The binder covered an exposed strand of the target, a TLDc domain-containing protein from the coral Pocillopora, together with the largely hydrophobic surface beside it and a neighbouring loop. The target sequence used here may be a single domain of that protein.

Target: MKINGTEPTFHFNSHYWKDYEVYNLPGGETGFDELETKLPTYWDTSFSKICLGMKIGNQLNFIVINKKADSLYTLIADGQYRSTSLGRDTWKELIGSQASLQLHCNREGFNVVCNRNQYSKARIGIIGDLFYRARRCLFCTSRIGFGTGGLPDYDSSCGNEARQQSDNEEKRIRAMGYILVE

Starting binder, a 67-residue miniprotein: MRFNGQAYVVRNIRVDVDDDDGGAVVVTATLVNERTGEETEVRMRYPSPRDLPRDFSRFLFSLRPPR

The predicted pose of the binder on its target:
């Protein structure tokens, strides 16, 4: 799956996360470019590892998740939160040295949502909050992930968004995302 | 090397191992698109040395598209 963070196609609220529809099949054959795509492998392929990548300029960063599942569809389509334990520094590796997140909350995984509906969310990723009582994740205004939405930028669908009191200042980094399985 | 309808050359493969950071491994390389000459710097973080592929070039090109 290839996601352009400047495009709405695979935004958090996109139907593509929840159905069997393909998008731009030829884009699955063009390598690490800016063409968006969703292939049948989203719902029909089992795996033991997920490779998450982000390309910003000429830099392509991957992280590897040891996760066994019947498909990405089974992890995401029902909208249920499924946690990971990678830690904020691993998610920041997707962006590189410019990565920025608020220090608190740190909810991560699949279908990650802030407790308040208008705030940051990601189909795959991590959200941050500025408040020290951050286990509540009430006012999340930073994130790194794929299929993003909510504040601070409703239109960004992939990359890093971070507001004030984030650990590397405010950032608005829209990335090209690659979701691959092995 | 030629994979997936796009011909890439993989150059400058480097492996950095950090046993103190839970055994995380970072592989870096340069991808050169043979059609366009475009260079992409790839960095891949593995959670442990056990996750490191035997042949990084072959592994990288096997990631797309997954079957």

The binder's fifth strand ran along target residues Asn58 to Val64, pairing with them through backbone hydrogen bonds. Its C-terminal loop lay over the target's Cys51, Leu39 and Leu180. Each mutant was made from the best design so far, called the current lead, and compared with it. Nothing here was measured: all structures and all effects on binding are predictions.

## Mutant 1: N4A

N4A probably improved binding. Asn4, in the binder loop between the first two strands, had only grazed the target's Gly28 and Glu29. Ala4 formed backbone-to-backbone hydrogen bonds with target Thr30 and Gly31, although the binder's Gln6 lost its packing against Thr30. The smaller side chain may have let the two main chains approach more closely. This mutant became the current lead.

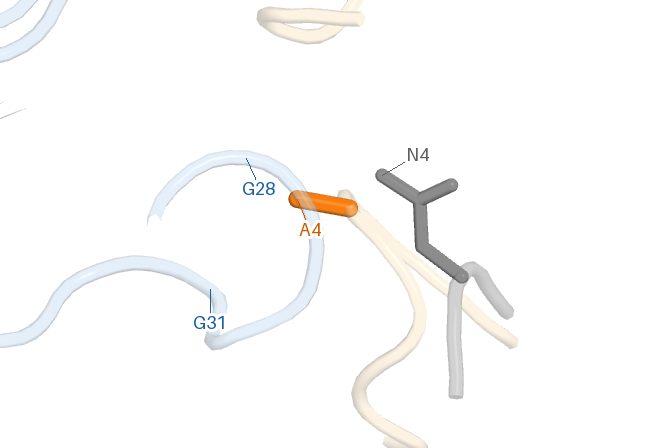
N4A beside target Gly28 and Gly31, with the old side chain in gray, the new one in orange and the target's residues in blue. Each close-up shows one of several predicted models, with close polar atoms joined by dashes; the description keeps to bonds found in a majority of the models.

## Mutant 2: R64F

R64F was predicted to be binding-neutral. Arg64, in the binder's C-terminal loop, had scarcely reached target Val181, and the phenylalanine found no lasting partner. Elsewhere, binder Gln6 gained contacts with target Glu29 to Gly31, while binder Met44 lost its contact with target Val64. An aromatic ring presumably offered little without a surface to rest on, and the mutation was dropped.

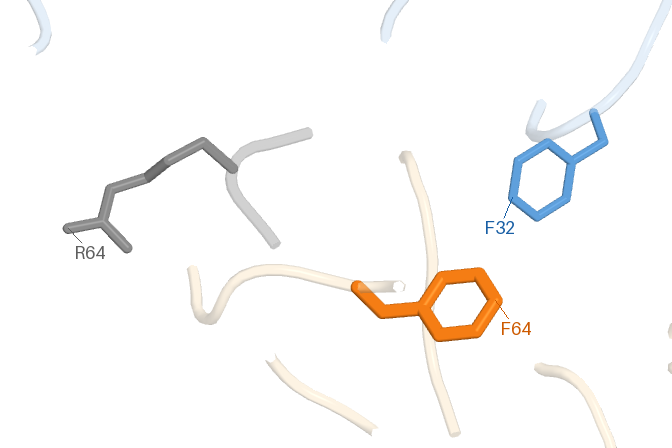
R64F and target Phe32, with the old binder laid onto the new pose.

## Mutant 3: L63F

On evaluation, L63F was expected to bind more strongly than the current lead. In the binder's C-terminal loop, Leu63 had packed against target Cys51 and Leu180. Phe63 kept both and also reached Lys49, Val64, Val181 and Glu182. The broad ring apparently filled this site more completely, meeting hydrophobic residues and perhaps the aliphatic stems of the charged ones.

Binder Phe59 lost contact with target Glu182, while binder Gln6 gained a hydrogen bond to the backbone of target Glu29 and packed against Thr30 and Gly31. L63F joined N4A in the lead.

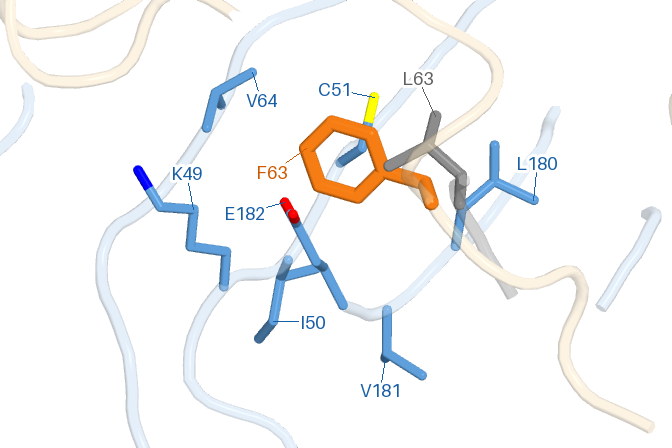
L63F among target Lys49, Ile50, Cys51, Val64, Leu180, Val181 and Glu182.

## Mutant 4: A4N

The reversion A4N probably made no difference to binding. The restored asparagine only brushed target Gly28 to Gly31. Alanine's backbone hydrogen bonds disappeared, as did the bond from binder Gln6 to target Glu29. These losses do not explain the tie, which suggests that the earlier advantage of alanine was modest or depended on the rest of the binder. Ala4 was retained.

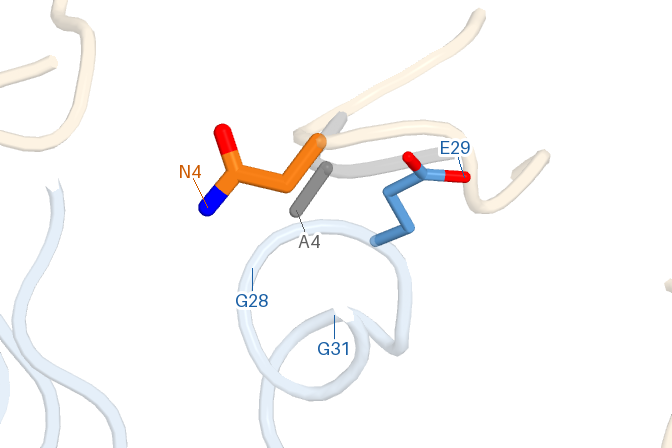
A4N beside target Gly28, Glu29 and Gly31.

## Mutant 5: R67E

R67E was binding-neutral in the model. Arg67, the binder's last residue, had packed against target Leu39 and Thr41 and formed a hydrogen bond with Thr41 involving the backbone. Glutamate touched both only lightly. Since the charge could be reversed without evident cost, the arginine seemed to contribute little. The lead was unchanged.

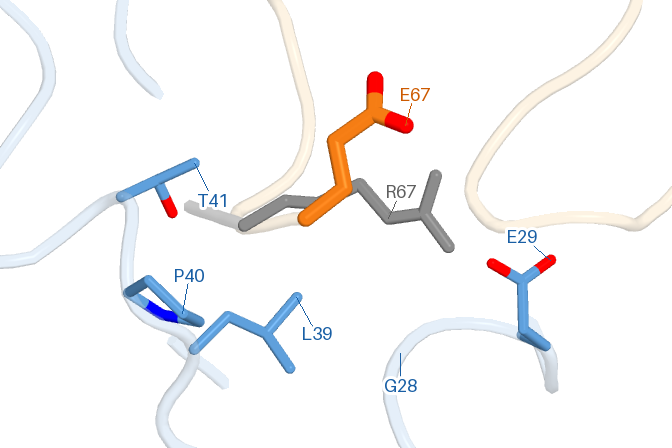
R67E with target Gly28, Glu29, Leu39, Pro40 and Thr41.

## Mutant 6: D51E

Once evaluated, D51E was predicted to bind more weakly than the current lead. Asp51, in the binder loop after the fifth strand, formed a salt bridge with target Lys49, and glutamate preserved it. The only loss was the packing of binder Arg45 against target Ile63. The extra methylene may have nudged the strand, but the contacts give no clear explanation. Asp51 stayed.

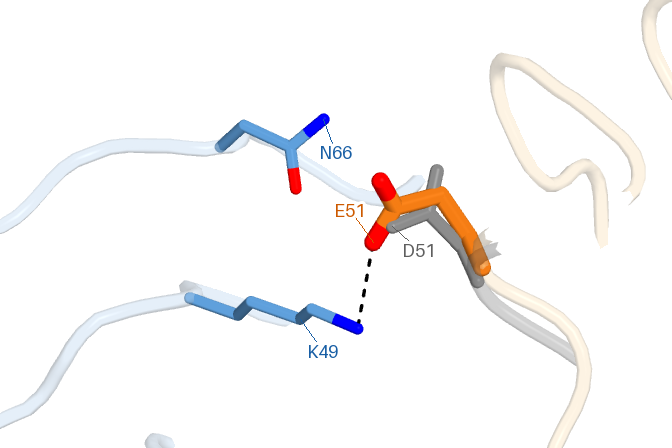
D51E near target Lys49 and Asn66.

## Mutant 7: Y8W

Y8W probably impaired binding. Tyr8, on the binder's second strand, both packed against target Phe32 and hydrogen-bonded to its backbone. Tryptophan kept only the packing. Contacts were also lost between binder Gln6 and target Gly31, and between binder Arg45 and target Glu93. Tyrosine likely suited the site because it combined a ring with a well-placed hydroxyl, and it was kept.

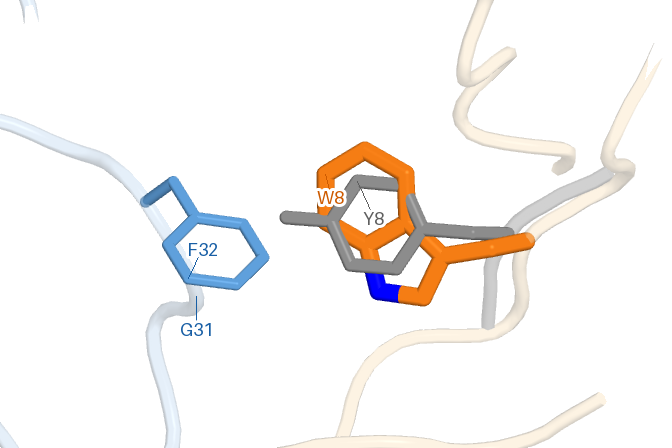
Y8W beside target Gly31 and Phe32.

## Mutant 8: R45Y

R45Y was a predicted loss for binding. Arg45, on the binder's pairing strand, made backbone hydrogen bonds with target Phe62 and Val64, packed against Ile63 and formed a salt bridge with Glu93. Tyrosine rested against target Thr90 and Glu93, but gave up the salt bridge, the Ile63 contact and the backbone bond to Val64.

The binder's Tyr46 and Pro47 also left target Val64, and its Asp51 lost the salt bridge to target Lys49. This end of the strand appeared to have peeled away, which a new contact between binder Ala4 and target Gly31 did not offset. The mutation was discarded.

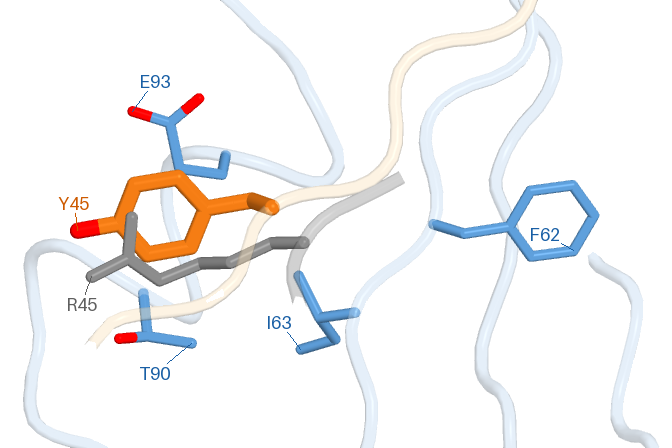
R45Y with target Phe62, Ile63, Thr90 and Glu93.

## Mutant 9: E41P

In the evaluation, E41P was expected to bind as strongly as the current lead. Glu41, earlier on the same binder strand, made hydrogen bonds involving the backbone with target Asn58, Gln59 and Leu60. Proline, which has no amide hydrogen to donate, lost the bond to Asn58 but kept the others and packed against Asn58 and Gln59. That packing may have compensated. Glu41 remained.

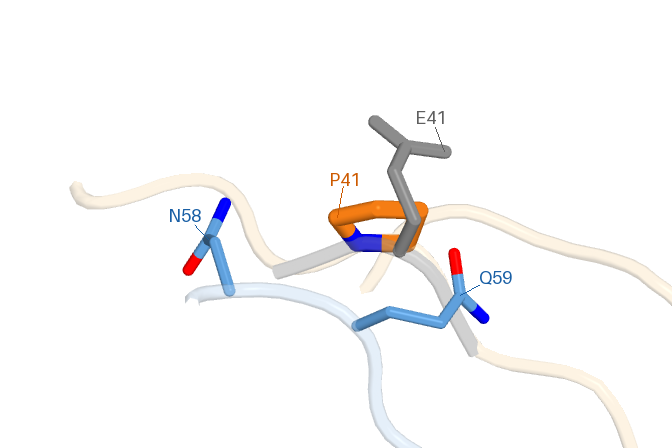
E41P beside target Asn58 and Gln59.

## Mutant 10: R43E

R43E probably impaired binding severely. Arg43 sat in the middle of the binder's pairing strand, with backbone hydrogen bonds to target Leu60 and Phe62 and a salt bridge to Glu93. The mutant could not be placed on the target with confidence, so its contacts are unknown. A plausible cause was repulsion between the new carboxylate and Glu93. The mutation was rejected.

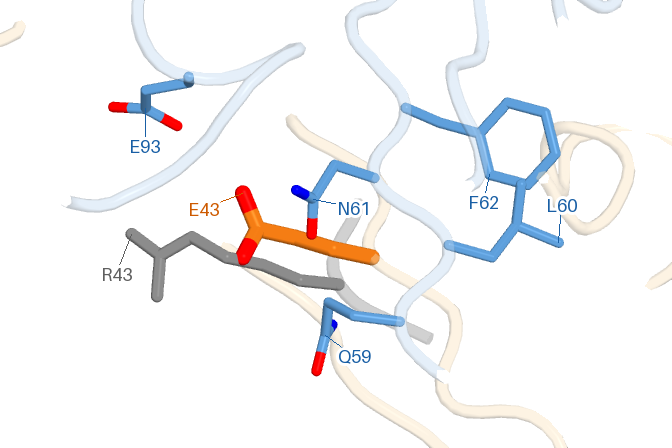
R43E laid onto the earlier design's pose, with target Gln59, Leu60, Asn61, Phe62 and Glu93.

## Mutant 11: M44F

M44F was a loss for binding in the model. Met44, also on the pairing strand, packed against target Phe62 and Val64. Phenylalanine kept Phe62 but exchanged Val64 for Cys51, and the binder's Phe63 lost contact with target Val181. Since Phe63 already lay against Cys51, a second rigid ring may have crowded a space that flexible methionine fitted. Met44 was kept.

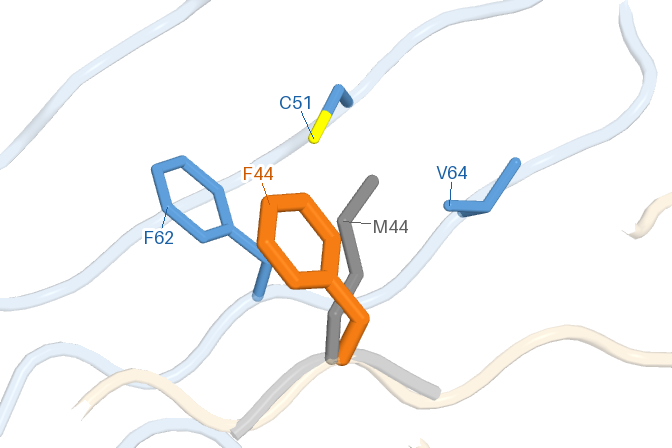
M44F with target Cys51, Phe62 and Val64.

## Mutant 12: E38G

When evaluated, E38G matched the current lead in predicted binding. Glu38, at the start of the binder's fifth strand, had formed a salt bridge with target Lys55, whereas glycine made no persistent contact. Ion pairs at the rim of an interface compete with water and are often worth little, as seemed true here. The lead kept Glu38.

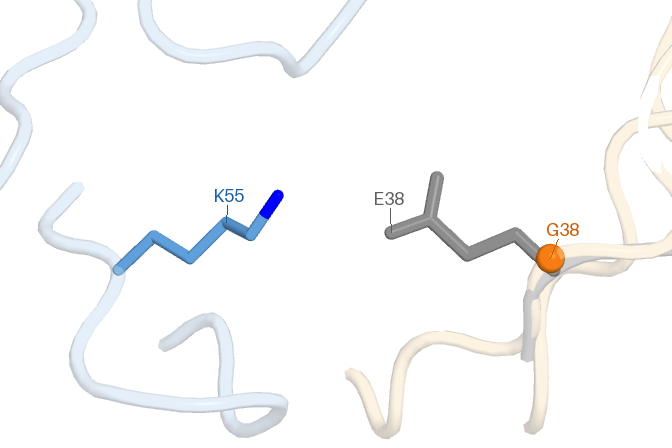
E38G and target Lys55.

## Mutant 13: A4K

A4K probably weakened binding. The binder's new lysine packed against target Glu29 without forming a salt bridge. The backbone bonds to target Thr30 and Gly31 were lost, along with the bond from binder Gln6 to Glu29. Asparagine had shed the same bonds without penalty, so lysine's length or charge may have been the additional problem. Ala4 stayed.

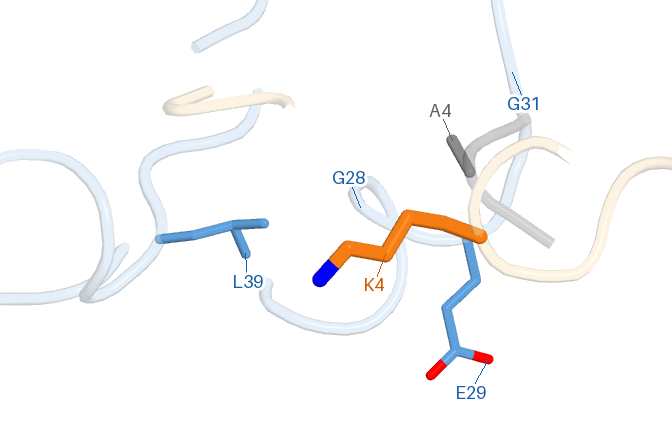
A4K with target Gly28, Glu29, Gly31 and Leu39.

## Mutant 14: P66F

P66F was a predicted gain for binding. Pro66, the binder's penultimate residue, had packed against target Met1 and Leu180. Phenylalanine kept Leu180 and extended to Lys2, Gly31, Phe32 and Tyr178. Binder Arg64 also came to rest against target Thr45, while binder Gln6 lost contact with Gly31. The ring likely occupied an aromatic patch that compact proline could not reach. P66F was added to the lead.

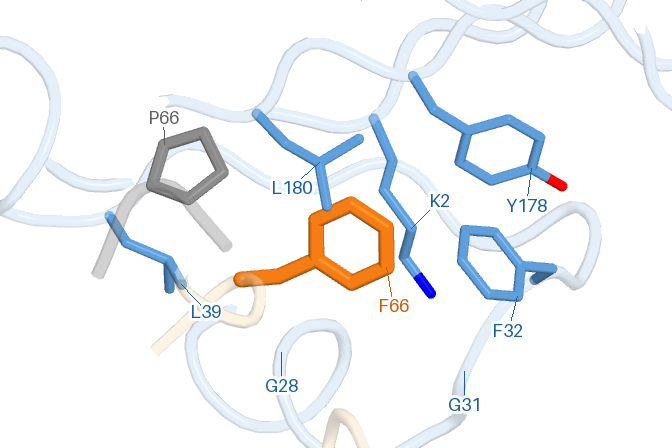
P66F with target Lys2, Gly28, Gly31, Phe32, Leu39, Tyr178 and Leu180, the old binder laid onto the new pose.

## Mutant 15: R67S

Evaluation of R67S predicted stronger binding than that of the current lead. By this stage the binder's Arg67 only skimmed target Leu39 and Thr41. Serine formed backbone hydrogen bonds with target Met1 and Ile179 and packed against Thr41 and Val181. New hydrogen bonds also linked binder Ser62 to target Glu182 and binder Phe66 to target Thr41.

A small residue seemingly let the tail settle against the target, as neither arginine nor glutamate had done, although glutamate was tried only before Phe66 was present. R67S was carried forward.

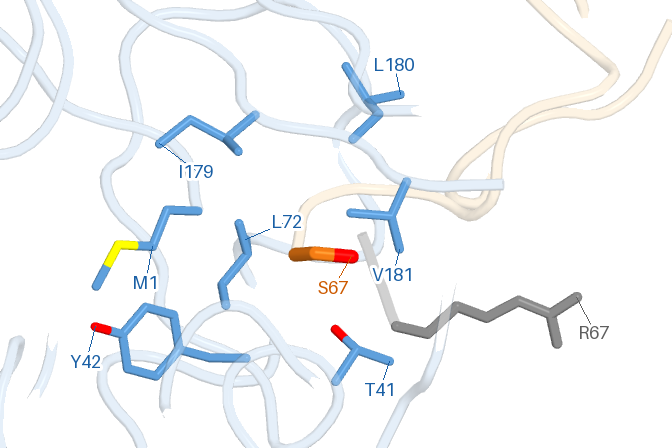
R67S with target Met1, Thr41, Tyr42, Leu72, Ile179, Leu180 and Val181, the old binder laid onto the new pose.

## Mutant 16: F66L

F66L probably impaired binding. The binder's leucine abandoned target Lys2, Gly31, Phe32, Tyr178 and Leu180. It kept Met1, packed instead against Thr41, Leu72, Ile179 and Val181, and added backbone bonds to Leu39 and Ile179. It thus took over much of the site of binder Ser67, which lost its packing on Thr41. Despite these new contacts, leucine, like proline, left the aromatic patch unfilled, which may account for the result. Phe66 was retained.

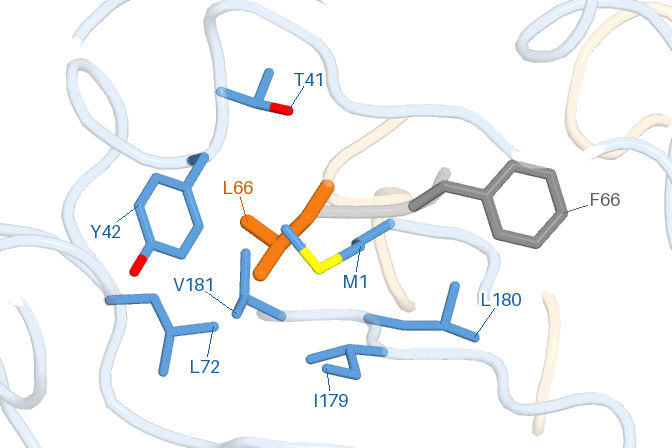
F66L with target Met1, Thr41, Tyr42, Leu72, Ile179, Leu180 and Val181.

## Mutant 17: R43H

R43H was predicted to be binding-neutral. Histidine preserved the binder's backbone hydrogen bonds to target Leu60 and Phe62, and in this lead Arg43 no longer showed its salt bridge to Glu93. The failure of glutamate here therefore seems to have reflected an unwelcome negative charge more than a need for arginine. The lead was unchanged.

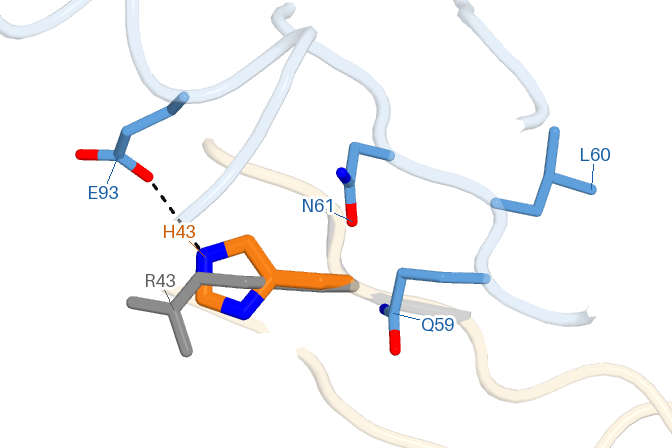
R43H with target Gln59, Leu60, Asn61 and Glu93.

## Mutant 18: E39D

On evaluation, E39D was expected to bind about as well as the current lead. At this position on the binder's fifth strand, glutamate and aspartate alike made only glancing contact with target Asn58. Shortening so peripheral a side chain presumably changed little, and Glu39 was kept.

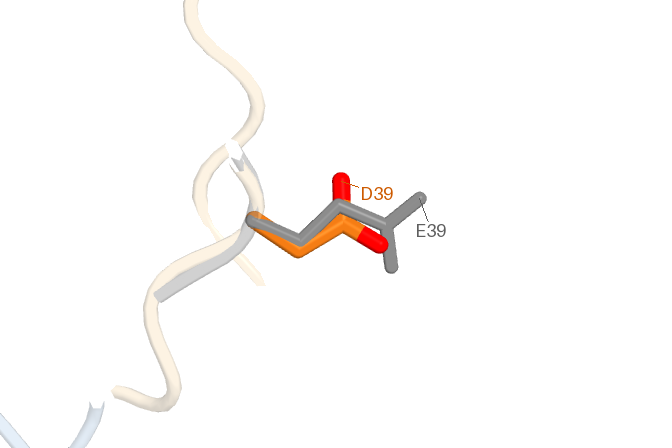
E39D, with no target residue close enough to be drawn.

## What the target favored

The best design overall carried N4A/L63F/P66F/R67S. Its interface was modelled with confidence, and it was predicted to bind far better than the starting binder.

Final binder: MRFAGQAYVVRNIRVDVDDDDGGAVVVTATLVNERTGEETEVRMRYPSPRDLPRDFSRFLFSFRPFS

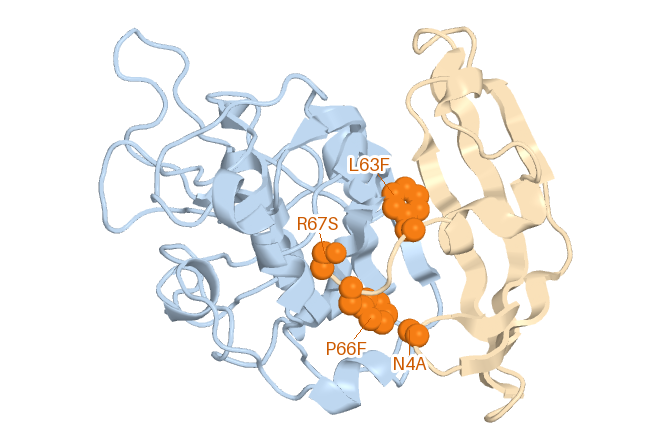
The whole final complex, with the target in pale blue, the binder in pale orange and the side chains that differ from the start as orange spheres.

The predictions favored a binder strand, residues 41 to 45, paired with the target's edge from Asn58 to Val64. Along it, they preferred flexible methionine at 44 and arginine at 45, facing target Glu93, and accepted arginine or histidine at 43. In the following loop, aspartate at 51 suited target Lys49 better than glutamate.

The predicted gains came mostly from the binder's tail: phenylalanine at 63 over target Cys51, Val64 and Leu180, phenylalanine at 66 against target Phe32 and Tyr178, and a small serine at 67 that allowed backbone pairing. Near the target loop from Glu29 to Phe32, the models favored tyrosine at binder position 8 and, less firmly, alanine at 4. Binder positions 38, 39, 41 and 64 tolerated the substitutions tried.

Above all, the predictions argued against a negative charge at binder position 43. They also disfavored aromatic rings at 44 and 45, tryptophan at 8, lysine at 4 and the smaller leucine or proline at 66.